Fitting an antibody Fv to a DUF3168 domain-containing protein

The site on this DUF3168 domain-containing protein posed a problem of mixed chemistry. Hydrophobic side chains lay among charged residues and exposed backbone, so an antibody had to cover nonpolar surface while finding partners for the polar groups it buried. All structures and outcomes here were computed rather than measured, with each effect judged from a model's assessment of the predicted interface.

Target sequence: MVHARTNIRRAFIDLLIGATDAGARIYDSRIYTLEKRSLPEIIVFSDHEEIITDTISWPRSQERSLRVSVECYVKSGNEVSSAVDNISAQVESLILASSNLGGICKDCRLEATDISLNNDGEQPVALASLVFAVLYRTLENSPEIIV

Starting Fv: VH: QVQLQESGPGLVAPSQSLSITCTVSGFSLTKYNVNWVRQPPGKGLEWLGMIVYVGDKLYNSALKSRLSISKDNSKSQVFLKMNSLHTDDTARYYCARLISHSFDYWGQGTTVTVSS VL: DIVLTQSPASLSASVGETVTITCRASGNIDKYLAWYQQKQGKSPQLLVYYTDELADGVPSRFSGSGSGTQYSLKINSLQPDDFGSYYCQHSDSQFTFGGGTKLEIK

Computed backbone of the complex, before any changes:
């Protein structure tokens, strides 16, 4: 049994794999330093969740707003802005057209896109970080089950 | 209940084309990615390509010029075409469903022999 | 692109023995490695994904481990049904299999 957050991140991966300029390089939570030969690459992670217990009936229910970041790394170069915009558009279209991640959540919205363009000589990379808010519900003491 | 089943021609002459059909059941081609993998007799597995649920395709770069993958969502069928066959293309051909980064369900495979 | 090298290529063992099969990647693959079992004349079957997660229905005598570039599949207390070929697999820009390990009864 895995936490519902893990299932939500896996849903992002399933919607993106093979469908963007990153090909099959769509991964859950990065552990290692990127290498230029592995770009484009997409990393999906979650770093914040807000929880509201909003019923008084037993058992109580929790509404959760999970922040899921989709980080798109591309090679920096002459056409880097176009490459970043292209992969960002692919991610936005796929996630927001998915009908709430294939029906596993109540809502999925894009909240922000942060773009970092840099050129550091030997291994220049650019990043688009797309931040999604994912709304879902769990019962207390059952964090692995989306209700 | 998830099933994949390949059907192909069996025997094909060199320089001709190969066409194989993968018929799926228990899941929708509009939601899942399907891959083609082959295995020459007595040898290992070689990935050929994938058709993504939205219709995009990835191919093995060494074979890309000879491969074409397509699908018909309403018939639950995925098609593999390979041109300019060599005797080295003799293999068992599988279709398989992708979940995340792995193939969780495989068809039984169909054997194709390329021989004059 | 990533190349997977399996060792040994073949292995003979007796029922009840414990064996370890290895898979080396040409670069860091961040634990994105799967293992498949293929019995003679049958289709491959998923055993392990993400290095150490067992697929549904796989007995606990199978275990995966590894990190970085080196990964292993361990089979404790071999059963007659465990003999066959084993393949590792990774996905990058493409899907790549190792060359396979054939496990034969001694």
């Amino acid at each position: 049994m895995v936490h519902a957050r893990t299932n939500i991140r896996r849903a992002f991966i399933d919607l993106l794999i093979g469908a963007t300029d990153a090909g099959a390089r769509i991964y859950d939570s990065r552990i290692y330093t990127l290498e230029k030969r592995s770009l484009p690459e997409i990393i999906v992670f979650s770093d914040h969740e807000e929880i509201i217990t909003d019923t008084i009936s037993w058992p109580r229910s929790q509404e959760r707003s999970l922040r899921v970041s989709v980080e798109c790394y591309v090679k920096s170069g002459n056409e880097v802005s176009s490459a970043v915009d292209n992969i960002s558009a692919q991610v936005e279209s796929l996630i927001l057209a998915s009908s709430n991640l294939g029906g596993i959540c109540k809502d999925c919205r894009l909240e922000a896109t942060d773009i970092s363009l840099n050129n550091d000589g030997e291994q220049p990379v650019a990043l688009a970080s797309l931040v999604f808010a994912v709304l879902y519900r769990t019962l207390e003491n059952s964090p692995e089950i989306i209700v | 209940q998830v099933q994949l089943q390949e059907s192909g021609p069996g025997l094909v002459a060199p320089s001709q084309s190969l066409s194989i059909t993968c018929t799926v059941s228990g899941f929708s081609l509009t939601k899942y990615n399907v891959n083609w993998v082959r295995q020459p007799p007595g040898k290992g597995l070689e990935w050929l390509g994938m058709i993504v649920y939205v219709g995009d395709k990835l191919y093995n770069s060494a074979l890309k010029s000879r491969l074409s993958i397509s699908k018909d969502n309403s018939k639950s069928q995925v098609f593999l075409k390979m041109n300019s066959l060599h005797t080295d293309d003799t293999a068992r051909y599988y279709c398989a469903r992708l979940i995340s980064h792995s193939f969780d369900y495989w068809g039984q495979g169909t054997t194709v022999t390329v021989s004059s | 692109d990533i190349v997977l090298t399996q060792s040994p290529a073949s292995l003979s063992a007796s029922v009840g023995e414990t064996v370890t099969i290895t898979c080396r990647a040409s670069g860091n693959i961040d634990k994105y490695l799967a293992w498949y079992q293929q019995k003679q004349g049958k289709s491959p079957q998923l055993l392990v994904y993400y290095t150490d997660e067992l697929a549904d229905g796989v007995p606990s005598r199978f275990s995966g481990s590894g990190s970085g570039t080196q990964y292993s599949l361990k089979i404790n207390s071999l059963q007659p049904d465990d003999f066959g070929s084993y393949y590792c697999q990774h996905s990058d820009s493409q899907f790549t299999f190792g060359g396979g390990t054939k496990l034969e009864i001694k």

Residues were numbered sequentially along each chain. Each mutant was compared with the parent, the best design up to that point.

Light-chain Y32E+D92N gave a predicted binder about equivalent to the parent, which was retained. Glutamate still rested against target Y27 but lost tyrosine's hydrogen bond to the target D28 backbone. Asparagine stayed against target R25, without the salt bridge or the backbone bond to target A24. These polar links appeared dispensable.

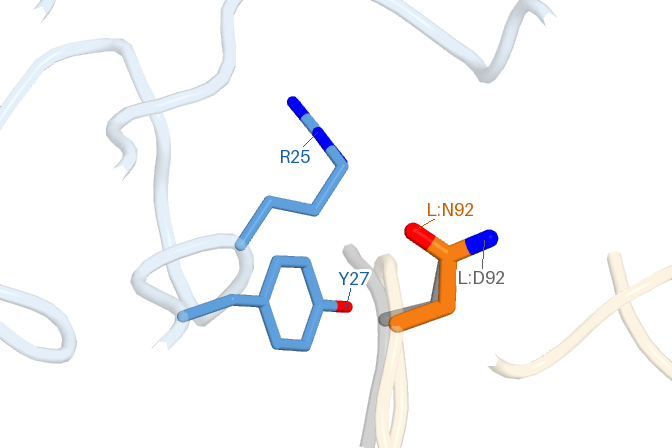
Light-chain D92N near target R25 and Y27, with the old side chain gray, the new one orange and target residues blue. These views use one predicted model apiece and draw its polar contacts as dashes; the text counts only contacts that most of the models share.

Carrying heavy-chain Y53M + light-chain F95T, the Fv was predicted to bind far more weakly than the parent. Tyrosine had contacted target L15 and hydrogen-bonded to its backbone, while phenylalanine had covered target A24. The mutant could not be placed reliably, and either missing ring might have mattered.

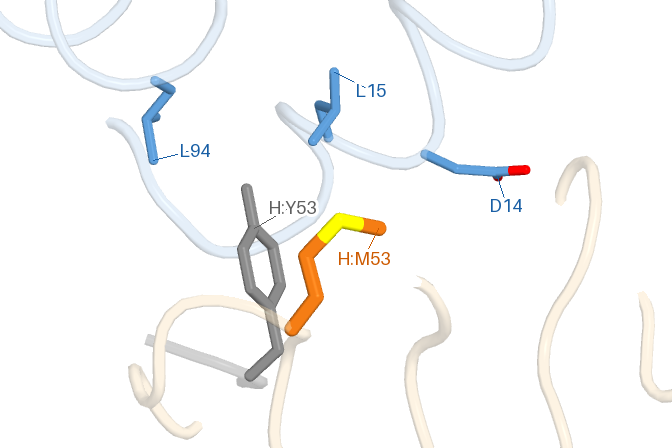
Heavy-chain Y53M near target D14, L15 and L94.

Heavy-chain N33D + light-chain D30E lost heavily on predicted affinity. The asparagine had grazed target I17, and the light-chain aspartate had lain against target Y32. A new charge beside isoleucine was plausibly costly, but no dependable structure emerged to show it.

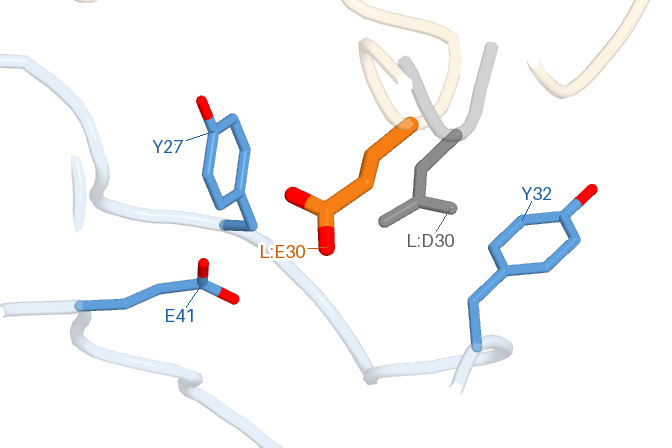
Light-chain D30E overlaid on the parent's pose, with target Y27, Y32 and E41.

With heavy-chain I99L+S100H in place, the Fv was predicted to bind more tightly, and this mutant became the parent. Leucine, like isoleucine, only brushed target D14. Histidine kept serine's backbone hydrogen bond to D14, added one from its side chain, and lay against target R10. The contacts suggested that the longer, polar side chain helped, although neither replacement was tested alone.

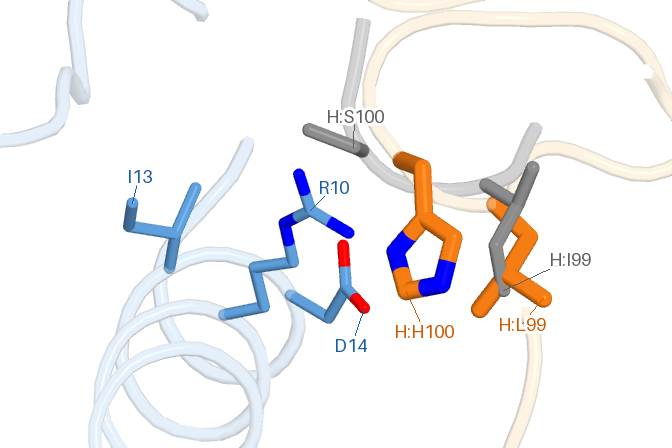
Heavy-chain I99L+S100H near target R10, I13 and D14.

Heavy-chain V54G + light-chain Y50F was expected to bind on par with the parent and was not kept. Glycine gave up valine's contact with target L94, while phenylalanine met target R10 as tyrosine had. Neither the valine side chain nor the hydroxyl seemed essential.

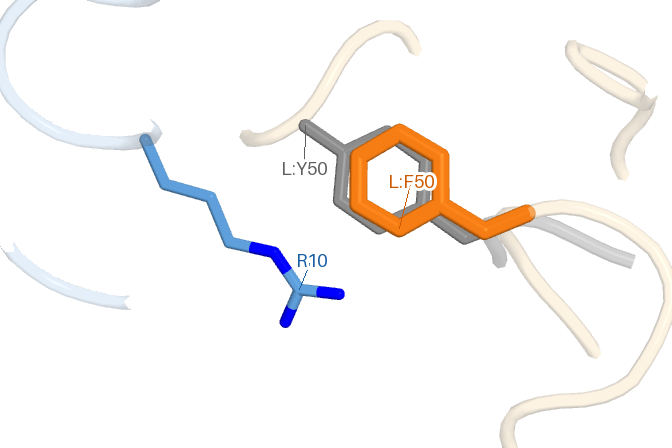
Light-chain Y50F beside target R10.

Heavy-chain Y53H + light-chain D30I made a roughly equivalent binder in the prediction, leaving the parent unchanged. Histidine preserved the hydrogen bond to the target L15 backbone, though not the packing. Isoleucine exchanged aspartate's salt bridge to target R30, present in this parent, for contact with target Y27. Both exchanges appeared tolerable together.

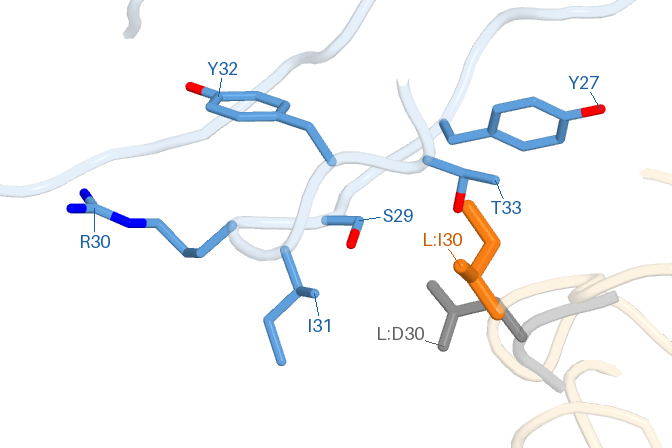
Light-chain D30I near target Y27, R30 and Y32.

With heavy-chain L98R + light-chain Y32W, the modelled interaction was far weaker than the parent's, and its geometry was uncertain. Leucine had rested on target I17, and tyrosine had engaged target Y27 and the D28 backbone. Charge against the hydrophobic I17 was a plausible cause, as was tryptophan's bulk.

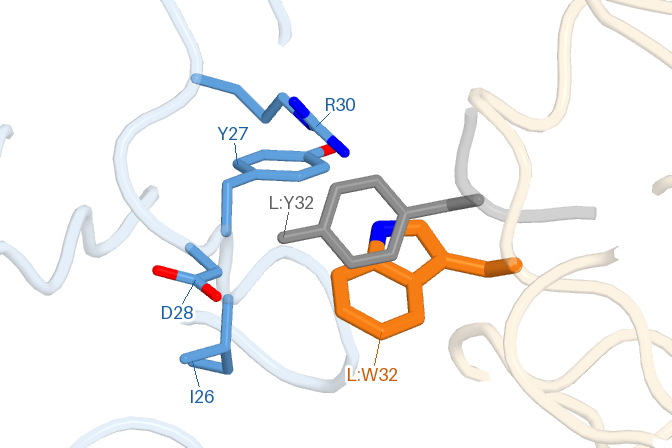
Light-chain Y32W near target I26, Y27, D28 and R30.

Heavy-chain H101V + light-chain E53W fell far behind on predicted affinity and yielded no trustworthy arrangement. Histidine had contacted target I17 and Y27 while hydrogen-bonding to the I26 backbone, and glutamate had formed a salt bridge with target R10. Neither new side chain could reproduce its predecessor's polar link, which may explain the loss.

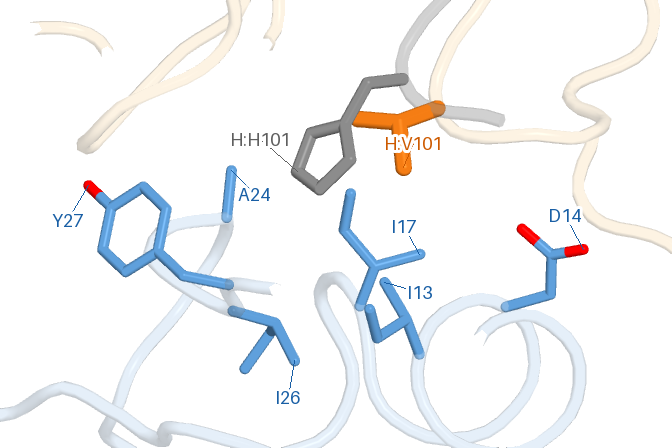
Heavy-chain H101V near target I17, I26 and Y27.

Once heavy-chain M50H+H100N was introduced, the Fv was predicted to bind much more loosely. Where methionine had skimmed target I17 and G18, histidine bonded to the I17 backbone and pressed against G18. Asparagine kept only the backbone bond to target D14, losing the side-chain bond and the contact with target R10. Heavy-chain V52 also left G18, although hydrogen bonds appeared elsewhere. The added bonds apparently could not offset lost packing or the burial of a polar ring.

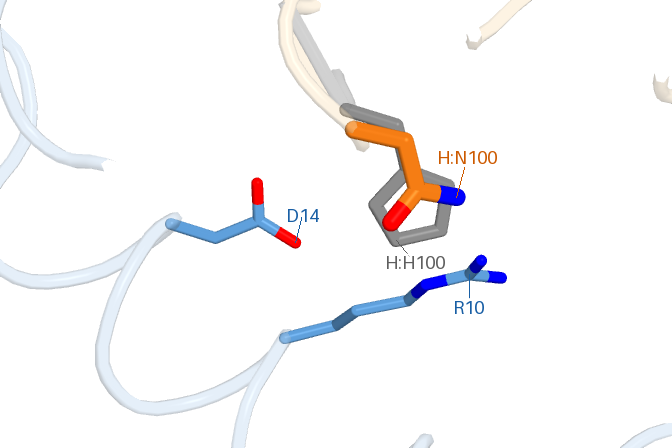
Heavy-chain H100N near target R10 and D14.

Heavy-chain N33W+L99T was expected to be a far poorer binder. In this parent, asparagine hydrogen-bonded to the target I17 backbone, whereas leucine scarcely reached target D14. Tryptophan may have crowded a spot suited to a small amide, but the mutant's placement was unresolved.

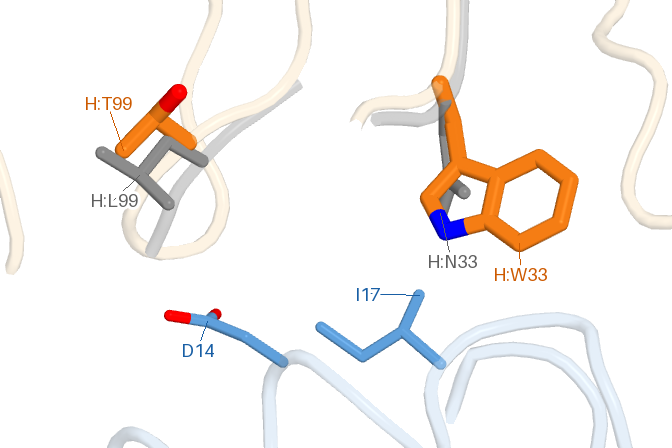
Heavy-chain N33W+L99T overlaid on the parent's pose, with target D14 and I17.

Heavy-chain L98V + light-chain S91T made the Fv a much poorer predicted binder, with no reliable orientation. Leucine had covered target I17, and serine's backbone had hydrogen-bonded to target Y27. Both replacements looked conservative, but each added a branch next to the backbone, which could have distorted the loops, and valine also had less reach.

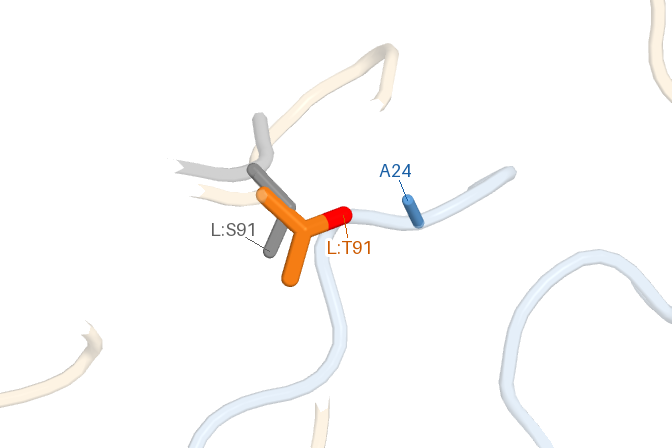
Light-chain S91T near target A24.

Carrying heavy-chain Y53L+H101R, the Fv formed a far weaker computed interaction. Leucine lost the bond to the target L15 backbone and hardly reached that residue. Arginine retained histidine's links to target I17 and I26 and bonded to the A24 backbone, but left Y27. Heavy-chain H100 and light-chain S91 and D92 also lost contacts, suggesting a wider disturbance.

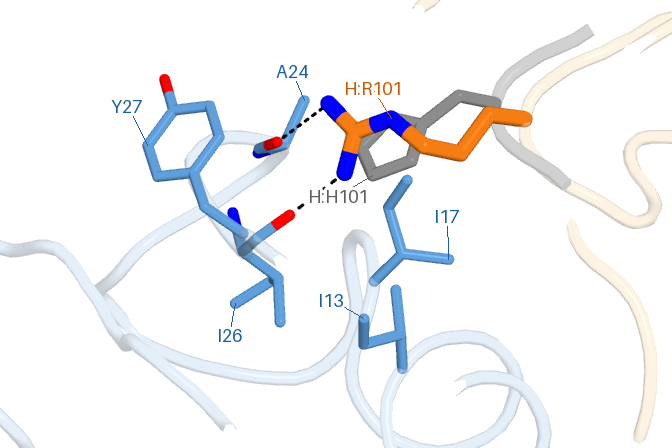
Heavy-chain H101R near target I17, A24, I26 and Y27.

Heavy-chain D56N+H100S roughly tied on predicted affinity, so the parent stayed. Serine surrendered histidine's contact with target R10 and its side-chain bond to D14. Asparagine turned a marginal approach to target A19 into packing and a hydrogen bond to its backbone, and heavy-chain L58 settled against target G23. The gains may have balanced the losses.

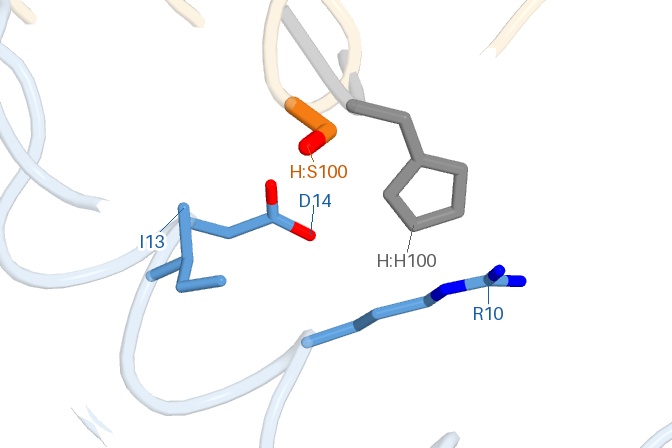
Heavy-chain H100S near target R10, I13 and D14.

With heavy-chain Y53N+L58H installed, modelled binding became much looser and no credible complex formed. Tyrosine had engaged target L15, while leucine had only skirted target G18, G23 and A24. Asparagine was perhaps too short to reach the L15 backbone, though histidine could also have contributed.

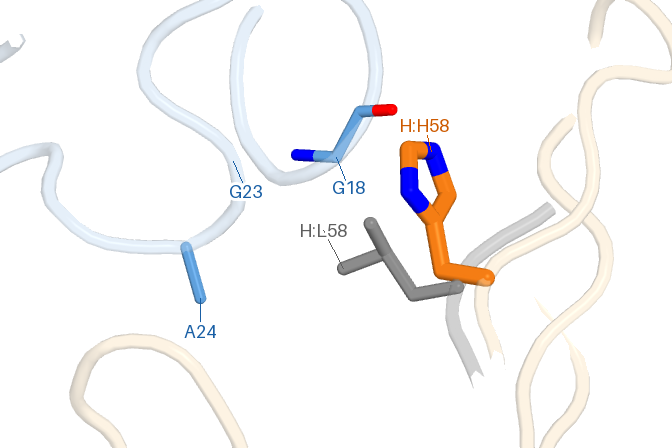
Heavy-chain L58H overlaid on the parent's pose, with target G18, G23 and A24.

Light-chain I29F+F95R was expected to bind far less well, and its position on the target was unclear. Isoleucine had made no lasting target contact, whereas the original phenylalanine had covered target A24. Arginine probably suited that nonpolar spot poorly, but a larger residue at position 29 might also have reshaped its loop.

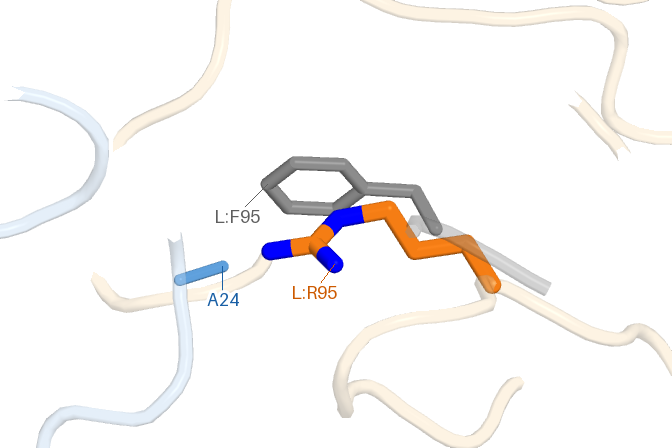
Light-chain F95R beside target A24.

Heavy-chain N33Y + light-chain D92E produced a far poorer predicted binder than the parent. Tyrosine traded the bond to the target I17 backbone for contact with A19. Glutamate made a backbone-to-backbone bond with target R25 in place of aspartate's packing there and its bond to target Y27. Heavy-chain Y53 released target L15 and light-chain S91 lost its bond to Y27, as though the larger side chains had shifted the fit.

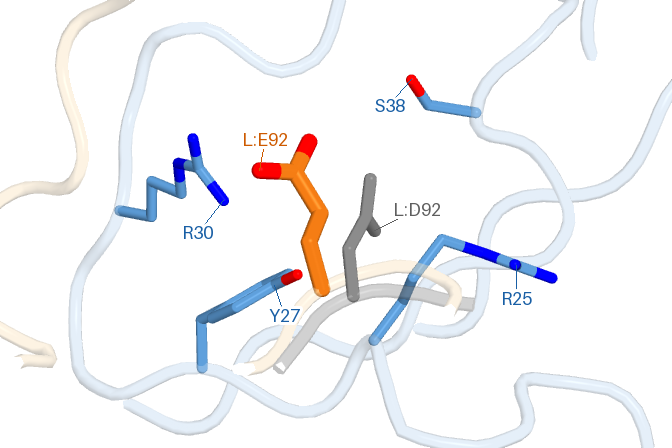
Light-chain D92E near target R25, Y27, R30 and S38.

Carrying light-chain Y32K+T51A, the Fv formed a stronger predicted interaction, and both replacements were kept. Lysine still lay against target Y27 but hydrogen-bonded to the backbone of A24 and I26 instead of D28. Heavy-chain H101 and light-chain S91 lost their contacts with Y27. Lysine's flexible stem and terminal amine plausibly suited a ring flanked by backbone carbonyls. Position 51 made no persistent target contact before or after, but an indirect contribution remained possible.

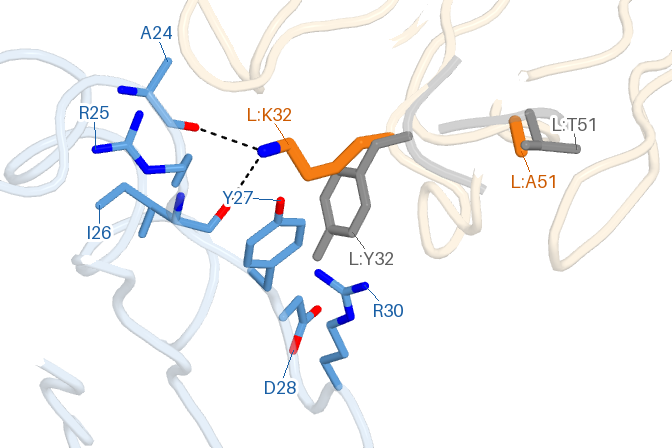
Light-chain Y32K+T51A near target A24, I26, Y27 and D28.

The best design therefore combined heavy-chain I99L+S100H with light-chain Y32K+T51A, and it was predicted, with a confidently modelled interface, to bind far better than the starting Fv.

Final Fv: VH: QVQLQESGPGLVAPSQSLSITCTVSGFSLTKYNVNWVRQPPGKGLEWLGMIVYVGDKLYNSALKSRLSISKDNSKSQVFLKMNSLHTDDTARYYCARLLHHSFDYWGQGTTVTVSS VL: DIVLTQSPASLSASVGETVTITCRASGNIDKKLAWYQQKQGKSPQLLVYYADELADGVPSRFSGSGSGTQYSLKINSLQPDDFGSYYCQHSDSQFTFGGGTKLEIK

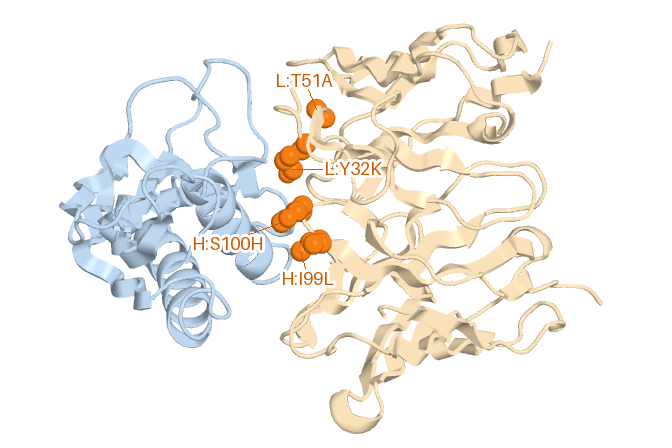
The final complex, with the target pale blue, the Fv pale orange and side chains that differ from the start as orange spheres.

Because replacements came in pairs, the preferences of single positions remained inferences. The predictions favored nonpolar cover from heavy-chain L98 on target I17 and from light-chain F95 on target A24. Around these, they favored side chains able to hydrogen-bond to the target backbone: asparagine at heavy-chain 33, tyrosine or histidine at heavy-chain 53, histidine at heavy-chain 101 and lysine at light-chain 32. Target R10 and D14 were well served by heavy-chain H100, with an aromatic ring at light-chain 50 and glutamate at light-chain 53 also meeting R10.

The predictions allowed some latitude at heavy-chain 54 and light-chain 30. They disfavored mutants that put charge on the nonpolar contacts, added bulk or charge at heavy-chain 33, shortened heavy-chain L98, or removed the rings at heavy-chain 53 and 101 or light-chain 95, even when new hydrogen bonds appeared in exchange.